# Nanobody variants against a dynein light chain

Target, dynein light chain from Oligohymenophorea: MENKDDRNKISVKGLDMTTDMEADAYEIALKALDRFSIEKDMAQYIKNEFDRLHEKYWHCIVGKQFGSSVTHDSKHYIYFYIGEMSFLLYRFG

Starting nanobody, with both chains numbered sequentially: QVQLVESGGGLAKPGGSLRLSCVATGTPFRIGAMGWYRQAPGKDRELVAEIFSSGYIDYADSVKGRFTISRDDAKNAVYLQMSDLKSEDTAVYYCNIYEHKYGGDEVTRKSYWGQGTRVTVSS

Here is the predicted structure of the unmutated complex.
Amino acid sequence: MENKDDRNKISVKGLDMTTDMEADAYEIALKALDRFSIEKDMAQYIKNEFDRLHEKYWHCIVGKQFGSSVTHDSKHYIYFYIGEMSFLLYRFG
Amino acid sequence: QVQLVESGGGLAKPGGSLRLSCVATGTPFRIGAMGWYRQAPGKDRELVAEIFSSGYIDYADSVKGRFTISRDDAKNAVYLQMSDLKSEDTAVYYCNIYEHKYGGDEVTRKSYWGQGTRVTVSS
Repeated sequence: MENKDDRNKISVKGLDMTTDMEADAYEIALKALDRFSIEKDMAQYIKNEFDRLHEKYWHCIVGKQFGSSVTHDSKHYIYFYIGEMSFLLYRFG
Repeated sequence: QVQLVESGGGLAKPGGSLRLSCVATGTPFRIGAMGWYRQAPGKDRELVAEIFSSGYIDYADSVKGRFTISRDDAKNAVYLQMSDLKSEDTAVYYCNIYEHKYGGDEVTRKSYWGQGTRVTVSS
């Protein structure tokens, strides 16, 4: 939107994740928002980076409106908003 | 208030080395990303290297293999080891960090910049 401070405010809706991994999720999501305009491409980018950094298998959903219910590995789940965009990121398998 | 103190710049010859240091003072809540940017005369500021709290590192193509970024979270410090310096590395180098502040269900991300440290590479 017009206010760039919206990208500096992250609304956390669900969290079961280590501190360092949580920080990565925010920074990588911001890179995704900066580099891509299509939510699928953002999700692919985030999932691939987490598979590389934090052991597979990660799953990522990016969108403005969705419900979700997932099973996840302990300490491998985060659900957050940056502006209107929500990000579900978790590991399972 | 978080403040960044940079050091380690100066004059070097081509092929030489310098090590830049940046220390965050003022008790930052938690630091997410730390990095180095540079700005040569008449040019835009560009990313040189960045490092996340997890250890994820990204380098500009122009410095890969020559520069190494590292961080020390106990000291809230970030370093740039510059090797095989070239004249195109001449610039003012700026330290940048992103503080993550947690409150309730929100995380606020705030950036801080150093004043810059000058690096000159000339024969």

All structures and the effects of all substitutions are computed predictions, not measurements.

## 1. V107Y

The predicted binding outcome for V107Y, compared with the starting design, is a large loss. In CDR3, Val107 makes a backbone hydrogen bond with the target's strand residue Ile10 and packs against both Ile10 and the helix residue Tyr26. The tyrosine variant has no reliable pose, perhaps because its ring cannot fit between strand and helix. The starting design remains the parent.

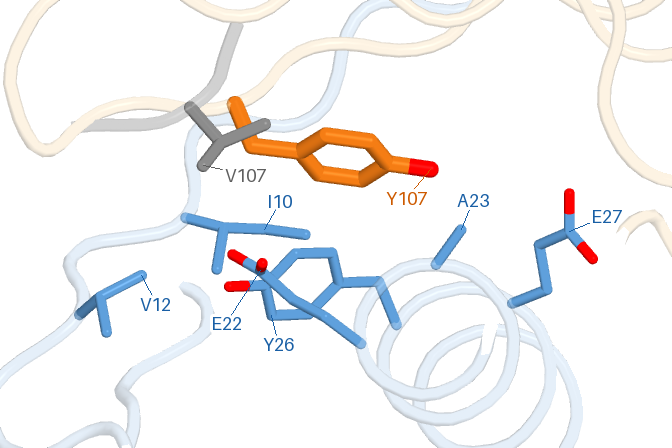
V107Y near target Ile10 and Tyr26, with the old side chain gray, the new one orange and target residues blue. Here and below, any dashes link polar atoms that lie close in one sampled model; the description keeps to bonds found in a majority of the models.

## 2. F52L

Predicted affinity after F52L is improved. In CDR2, Phe52 lies against Glu27, Ile28 and Lys31 of the target helix, while leucine keeps only the first two. Binder Tyr56 gains packing on target Glu49, and binder Glu50 now sits close to the like-charged target Glu27. A smaller hydrophobic side chain may settle more easily on this helix. F52L is carried forward.

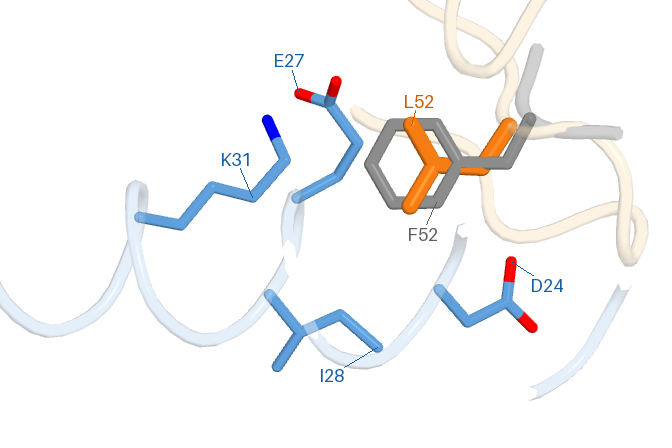
F52L beside target Asp24, Glu27, Ile28 and Lys31.

## 3. S53L and D58K

Introduced together, S53L and D58K compromise predicted affinity. In CDR2, Ser53 only grazes the target helix, whereas leucine packs on its Asp20 and Ala23. Binder Asp58 forms salt bridges with target Lys31 and Arg35, which lysine gives up. Either the bulk beside a target carboxylate or the charge reversal could be responsible. Neither substitution is kept.

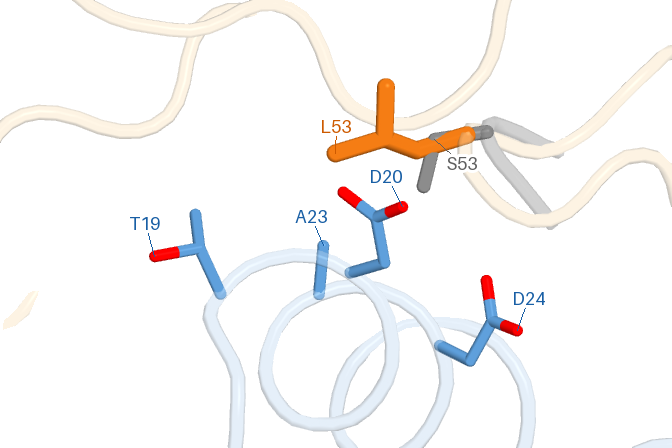
S53L beside target Thr19, Asp20, Ala23 and Asp24.

## 4. D58R

With D58R in place, the binder is predicted to roughly match the parent. Arginine loses both salt bridges and just brushes target Lys31. Those bridges therefore seem dispensable, which points tentatively to Leu53 as the liability in variant 3. The parent is unchanged.

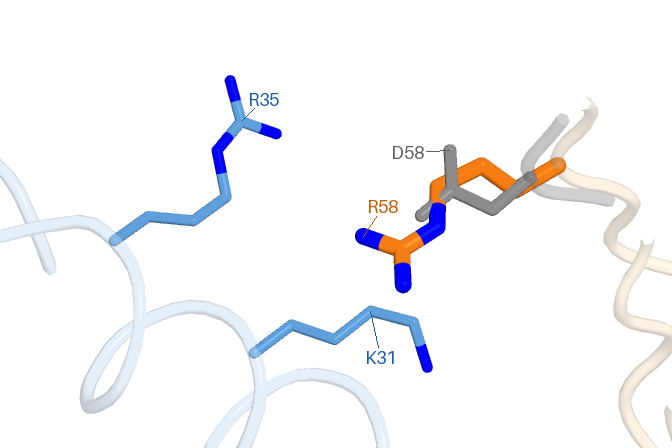
D58R near target Lys31 and Arg35.

## 5. S53G and D58Y

If S53G and D58Y are introduced, the predicted verdict for binding is essentially no change. Neither new residue holds a steady contact with the target. Ser53 has little to lose, and the salt bridges of Asp58 again appear to matter little. The pair is set aside.

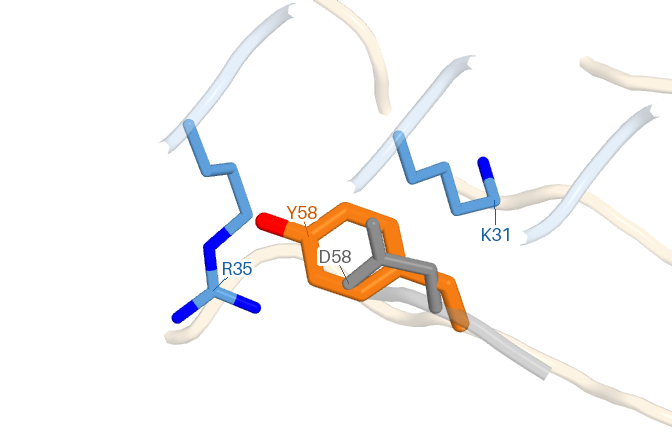
D58Y near target Lys31 and Arg35.

## 6. A33G

Relative to the parent, the computed binding outcome for A33G is a loss. The methyl group of Ala33, in CDR1, rests on target Glu27, and glycine removes that contact. Binder Ser53 gains a hydrogen bond to target Asp20 and binder Asp58 packs on target Lys31, without making up the difference. Lost packing or a looser backbone could explain the cost. Ala33 stays.

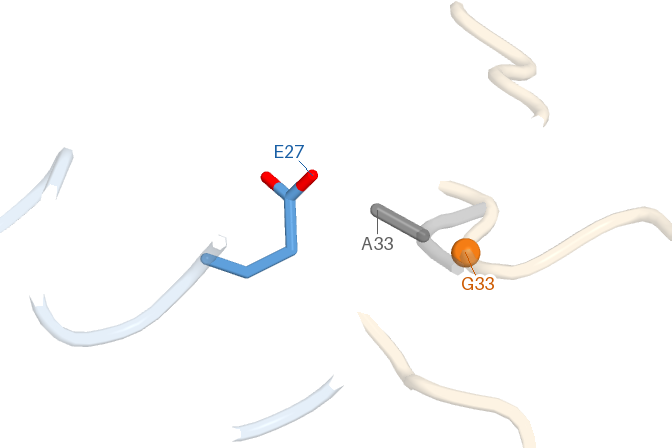
A33G beside target Glu27.

## 7. S53A and Y56G

Modelled affinity after S53A and Y56G is improved. Ala53 packs on target Asp20, and its backbone hydrogen-bonds to target Asp24. Tyr56, also in CDR2, packs on target Ile28, Glu49 and Leu53 and hydrogen-bonds to target Tyr45; glycine leaves only a glancing touch on Leu53. Binder Glu50 is no longer close to target Glu27, and binder Asp58 loses its bridge to target Arg35.

Shedding the ring may let CDR2 sit better on the helix, although the contribution of each substitution is unresolved. Both are carried forward.

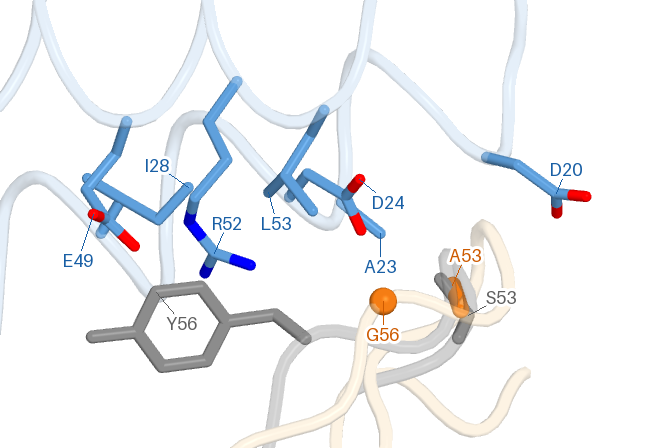
Y56G and S53A with target Asp20, Asp24, Ile28, Glu49 and Leu53.

## 8. R30E and Y102F

Together, R30E and Y102F give a compromised predicted affinity. In CDR1, Glu30 keeps the packing of Arg30 on target Thr19 but loses its salt bridge to target Asp20. In CDR3, Phe102 still packs on target Glu22 and adds Thr19. Binder His100 and Arg109 lose packing on target Tyr26 and Glu27, respectively. Negative charge near the acidic start of the helix is a plausible cause, though it is not tested alone. The parent stands.

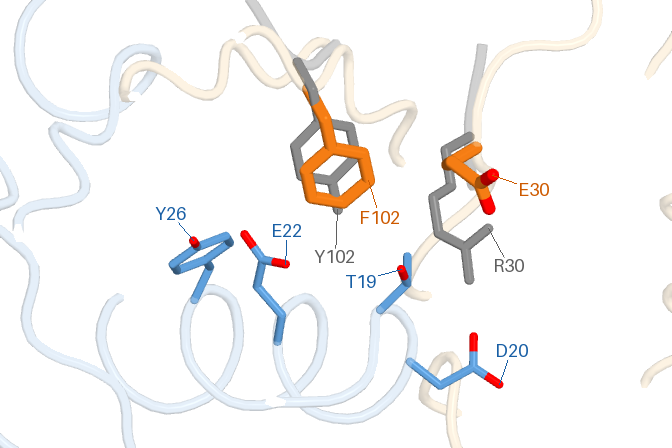
Y102F and R30E near target Thr19, Asp20, Glu22 and Tyr26.

## 9. D105G

Carrying D105G, the binder is expected to perform about as well as the parent. This CDR3 position hydrogen-bonds to Val12 of the target strand, backbone to backbone. Glycine does so too, suggesting that the side chain is incidental. Asp105 is retained.

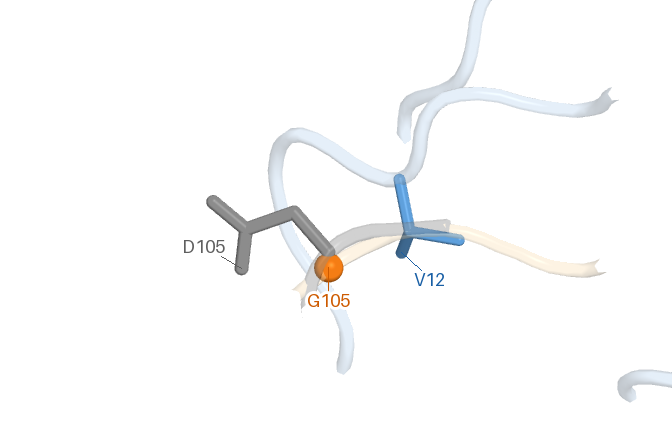
D105G beside target Val12.

## 10. I57V and R109K

With I57V and R109K, the predicted verdict is severe impairment. At position 57 in CDR2, either residue only skims target Arg52. In CDR3, Lys109 preserves the arginine's backbone hydrogen bond to target Asn8, salt bridge to Glu27 and packing on Leu30, but stops packing on Glu27. Binder His100 loses packing on target Tyr26 and Glu27, and binder Tyr102 on target Glu22.

Arginine's broad guanidinium group may help seat CDR3, but the contacts do not fully explain so large a drop, and I57V cannot be excluded. Neither is kept.

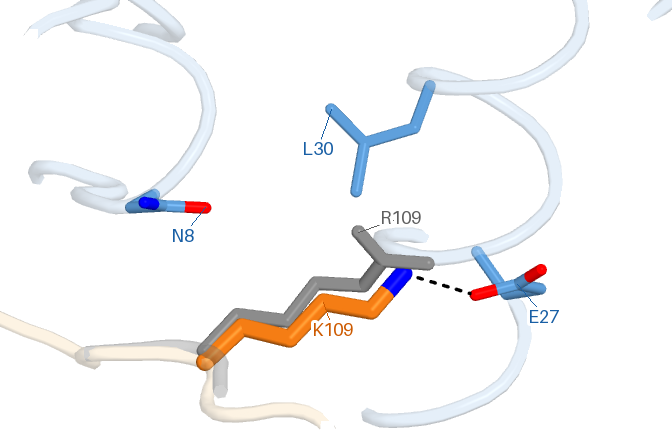
R109K among target Asn8, Glu27 and Leu30.

## 11. A33R and R109S

The predicted binding outcome for A33R with R109S is a large loss against the parent. Arg33 packs on target Glu27 and Lys31 and makes a backbone hydrogen bond with Glu27, but brings its positive charge close to Lys31. Ser109 keeps only the backbone bond to target Asn8, giving up the salt bridge and packing. Binder Ala53 also loses its bond to target Asp24. The result fits a need for Arg109, though crowding or repulsion at position 33 could contribute. Both are discarded.

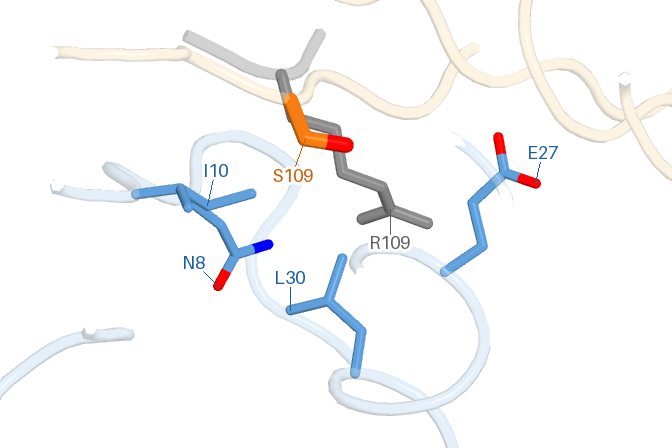
R109S near target Asn8, Ile10, Glu27 and Leu30.

## 12. A33P

Computed affinity after A33P is about unchanged. Proline packs on target Glu27 as alanine does, supporting the idea that a compact side chain suffices here. Binder Arg109 gains a hydrogen bond to target Asn8 and loses packing on Glu27. The Ala53 bond to target Asp24 and the His100 packing on target Tyr26 also disappear, with no evident net cost. The parent keeps alanine.

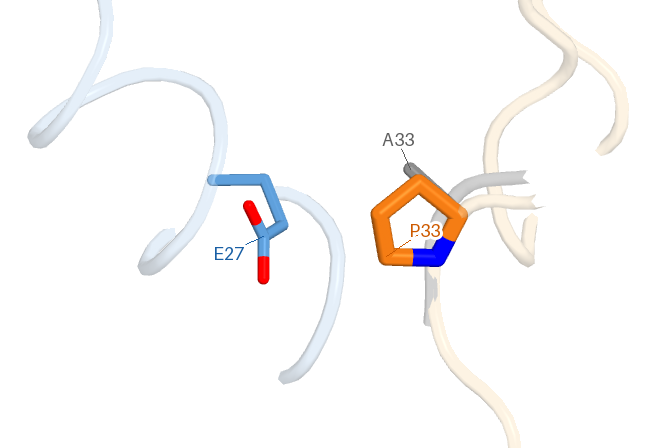
A33P against target Glu27.

## 13. R30F and Y102R

Introduced into the binder, R30F and Y102R improve predicted affinity. Phe30 gives up the salt bridge to target Asp20 and instead packs across Thr19, Asp20 and Ala23. Arg102 replaces packing on target Glu22 with a salt bridge. Meanwhile, binder His100 loses its contacts with target Tyr26 and Glu27, and binder Glu50 is again close to Glu27.

A ring covering the small target Ala23 and a positive charge facing Glu22 both make chemical sense, but neither can be credited alone. Both are carried forward.

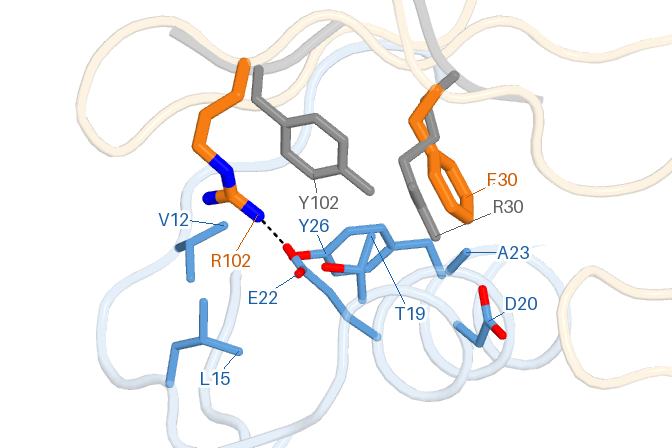
R30F and Y102R with target Thr19, Asp20, Glu22 and Ala23.

## 14. I31L and H100F

With I31L and H100F in place, the binder is modelled as level with the parent. Position 31 in CDR1 has no lasting target contact with either residue. In CDR3, His100 packs only on target Ala23, while phenylalanine also reaches Ile10, Tyr26 and Glu27. The contacts do not explain why this wider packing brings no gain. The parent is retained.

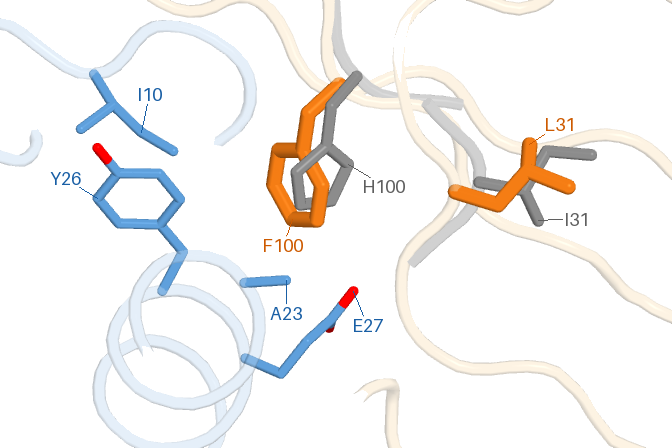
H100F and I31L, shown with target Ile10, Ala23, Tyr26 and Glu27.

## 15. A33P and D105G

If A33P and D105G are combined, the expected verdict is little or no change. Pro33 maintains packing on target Glu27, and Gly105 maintains the backbone bond to target Val12. Binder Glu106 and Val107 lose packing on target Lys9 and Ile10, respectively, at no apparent cost. Neither substitution is adopted.

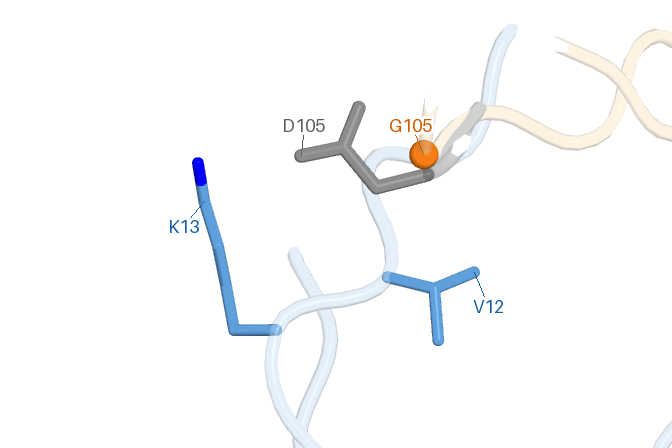
D105G near target Val12 and Lys13.

## 16. A33P

Against the current parent, the predicted binding outcome for A33P alone is a wash. Proline again takes over alanine's contact with target Glu27, while binder Val107 stops packing on target Ile10. The two compact residues appear interchangeable, and Ala33 stays.

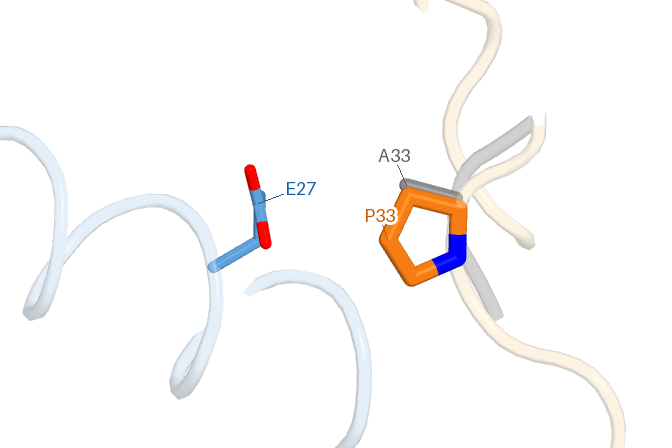
A33P next to target Glu27.

## 17. S54I and V107Q

Predicted affinity after S54I and V107Q is greatly reduced. In the parent, Ser54 of CDR2 hydrogen-bonds to target Asp24 through both backbone and side chain, and Val107 packs on target Ile10 and Tyr26. The variant yields no dependable pose, so its contacts are unknown. Isoleucine lacks the hydroxyl that suits a carboxylate, and glutamine is longer and more polar than valine; either could be disruptive. The parent stands.

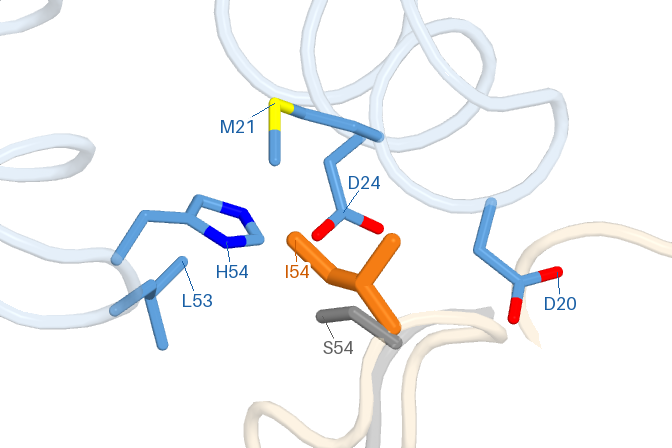
S54I, with the variant laid onto the parent's pose, near target Asp20, Met21, Asp24, Leu53 and His54.

## 18. E106T and T108D

The pair E106T and T108D leaves modelled affinity largely conserved. In CDR3, Glu106 packs on target Lys9, whereas threonine only grazes Ile10. Asp108 turns threonine's faint contact with target Lys9 into a salt bridge, and binder Val107 loses packing on target Ile10. These changes may offset each other, or each may matter little. Neither is kept.

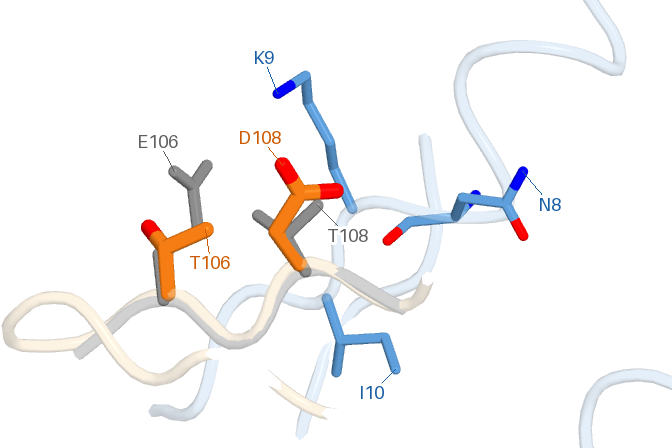
E106T and T108D along target Asn8, Lys9 and Ile10.

## The resulting design

Variant 13 is the best overall, carrying R30F, F52L, S53A, Y56G and Y102R. Its modelled interface is confident, and its predicted binding is far better than that of the starting design.

Final sequence: QVQLVESGGGLAKPGGSLRLSCVATGTPFFIGAMGWYRQAPGKDRELVAEILASGGIDYADSVKGRFTISRDDAKNAVYLQMSDLKSEDTAVYYCNIYEHKRGGDEVTRKSYWGQGTRVTVSS

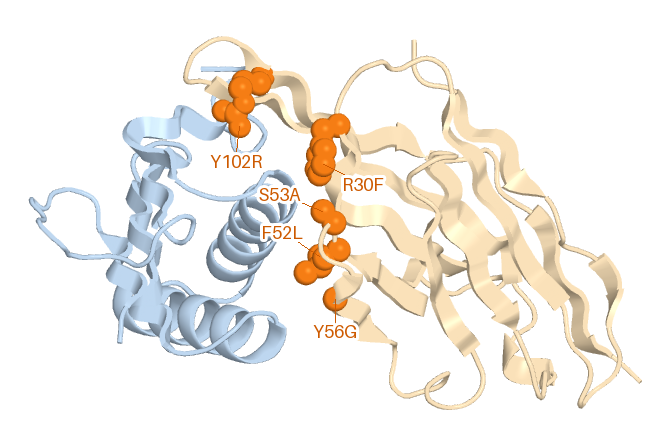
The whole final complex, with the target pale blue, the binder pale orange and side chains that differ from the start as orange spheres.

## What this target wants from a binder

The predictions favor a CDR3 that runs along the target strand, with backbone hydrogen bonds from binder positions 105, 107 and 109 to target Val12, Ile10 and Asn8. They favor a compact valine at 107, against target Ile10 and Tyr26, and arginine at 109, pairing with target Glu27 and packing on Leu30. Every variant altering either residue fares far worse, although only V107Y is tested alone.

Along the acidic target helix, the predictions favor aromatic Phe30 over target Thr19, Asp20 and Ala23, together with positive Arg102 opposite target Glu22. Binder position 33 suits alanine or proline against target Glu27. In CDR2, they favor leucine over phenylalanine at 52, small residues at 53 and 56 as a pair, and retaining Ser54 as a hydrogen-bond partner for target Asp24.

The clearest substitutions to avoid are tyrosine at 107 and glycine at 33. Glu30, Arg33, Leu53 and Ile54 in the binder are also suspect, though each appears only alongside another change. Positions 58 and 105 tolerate different side chains, as do 31, 100, 106 and 108 in the pairs tried. Extra contacts alone do not reliably improve predicted binding.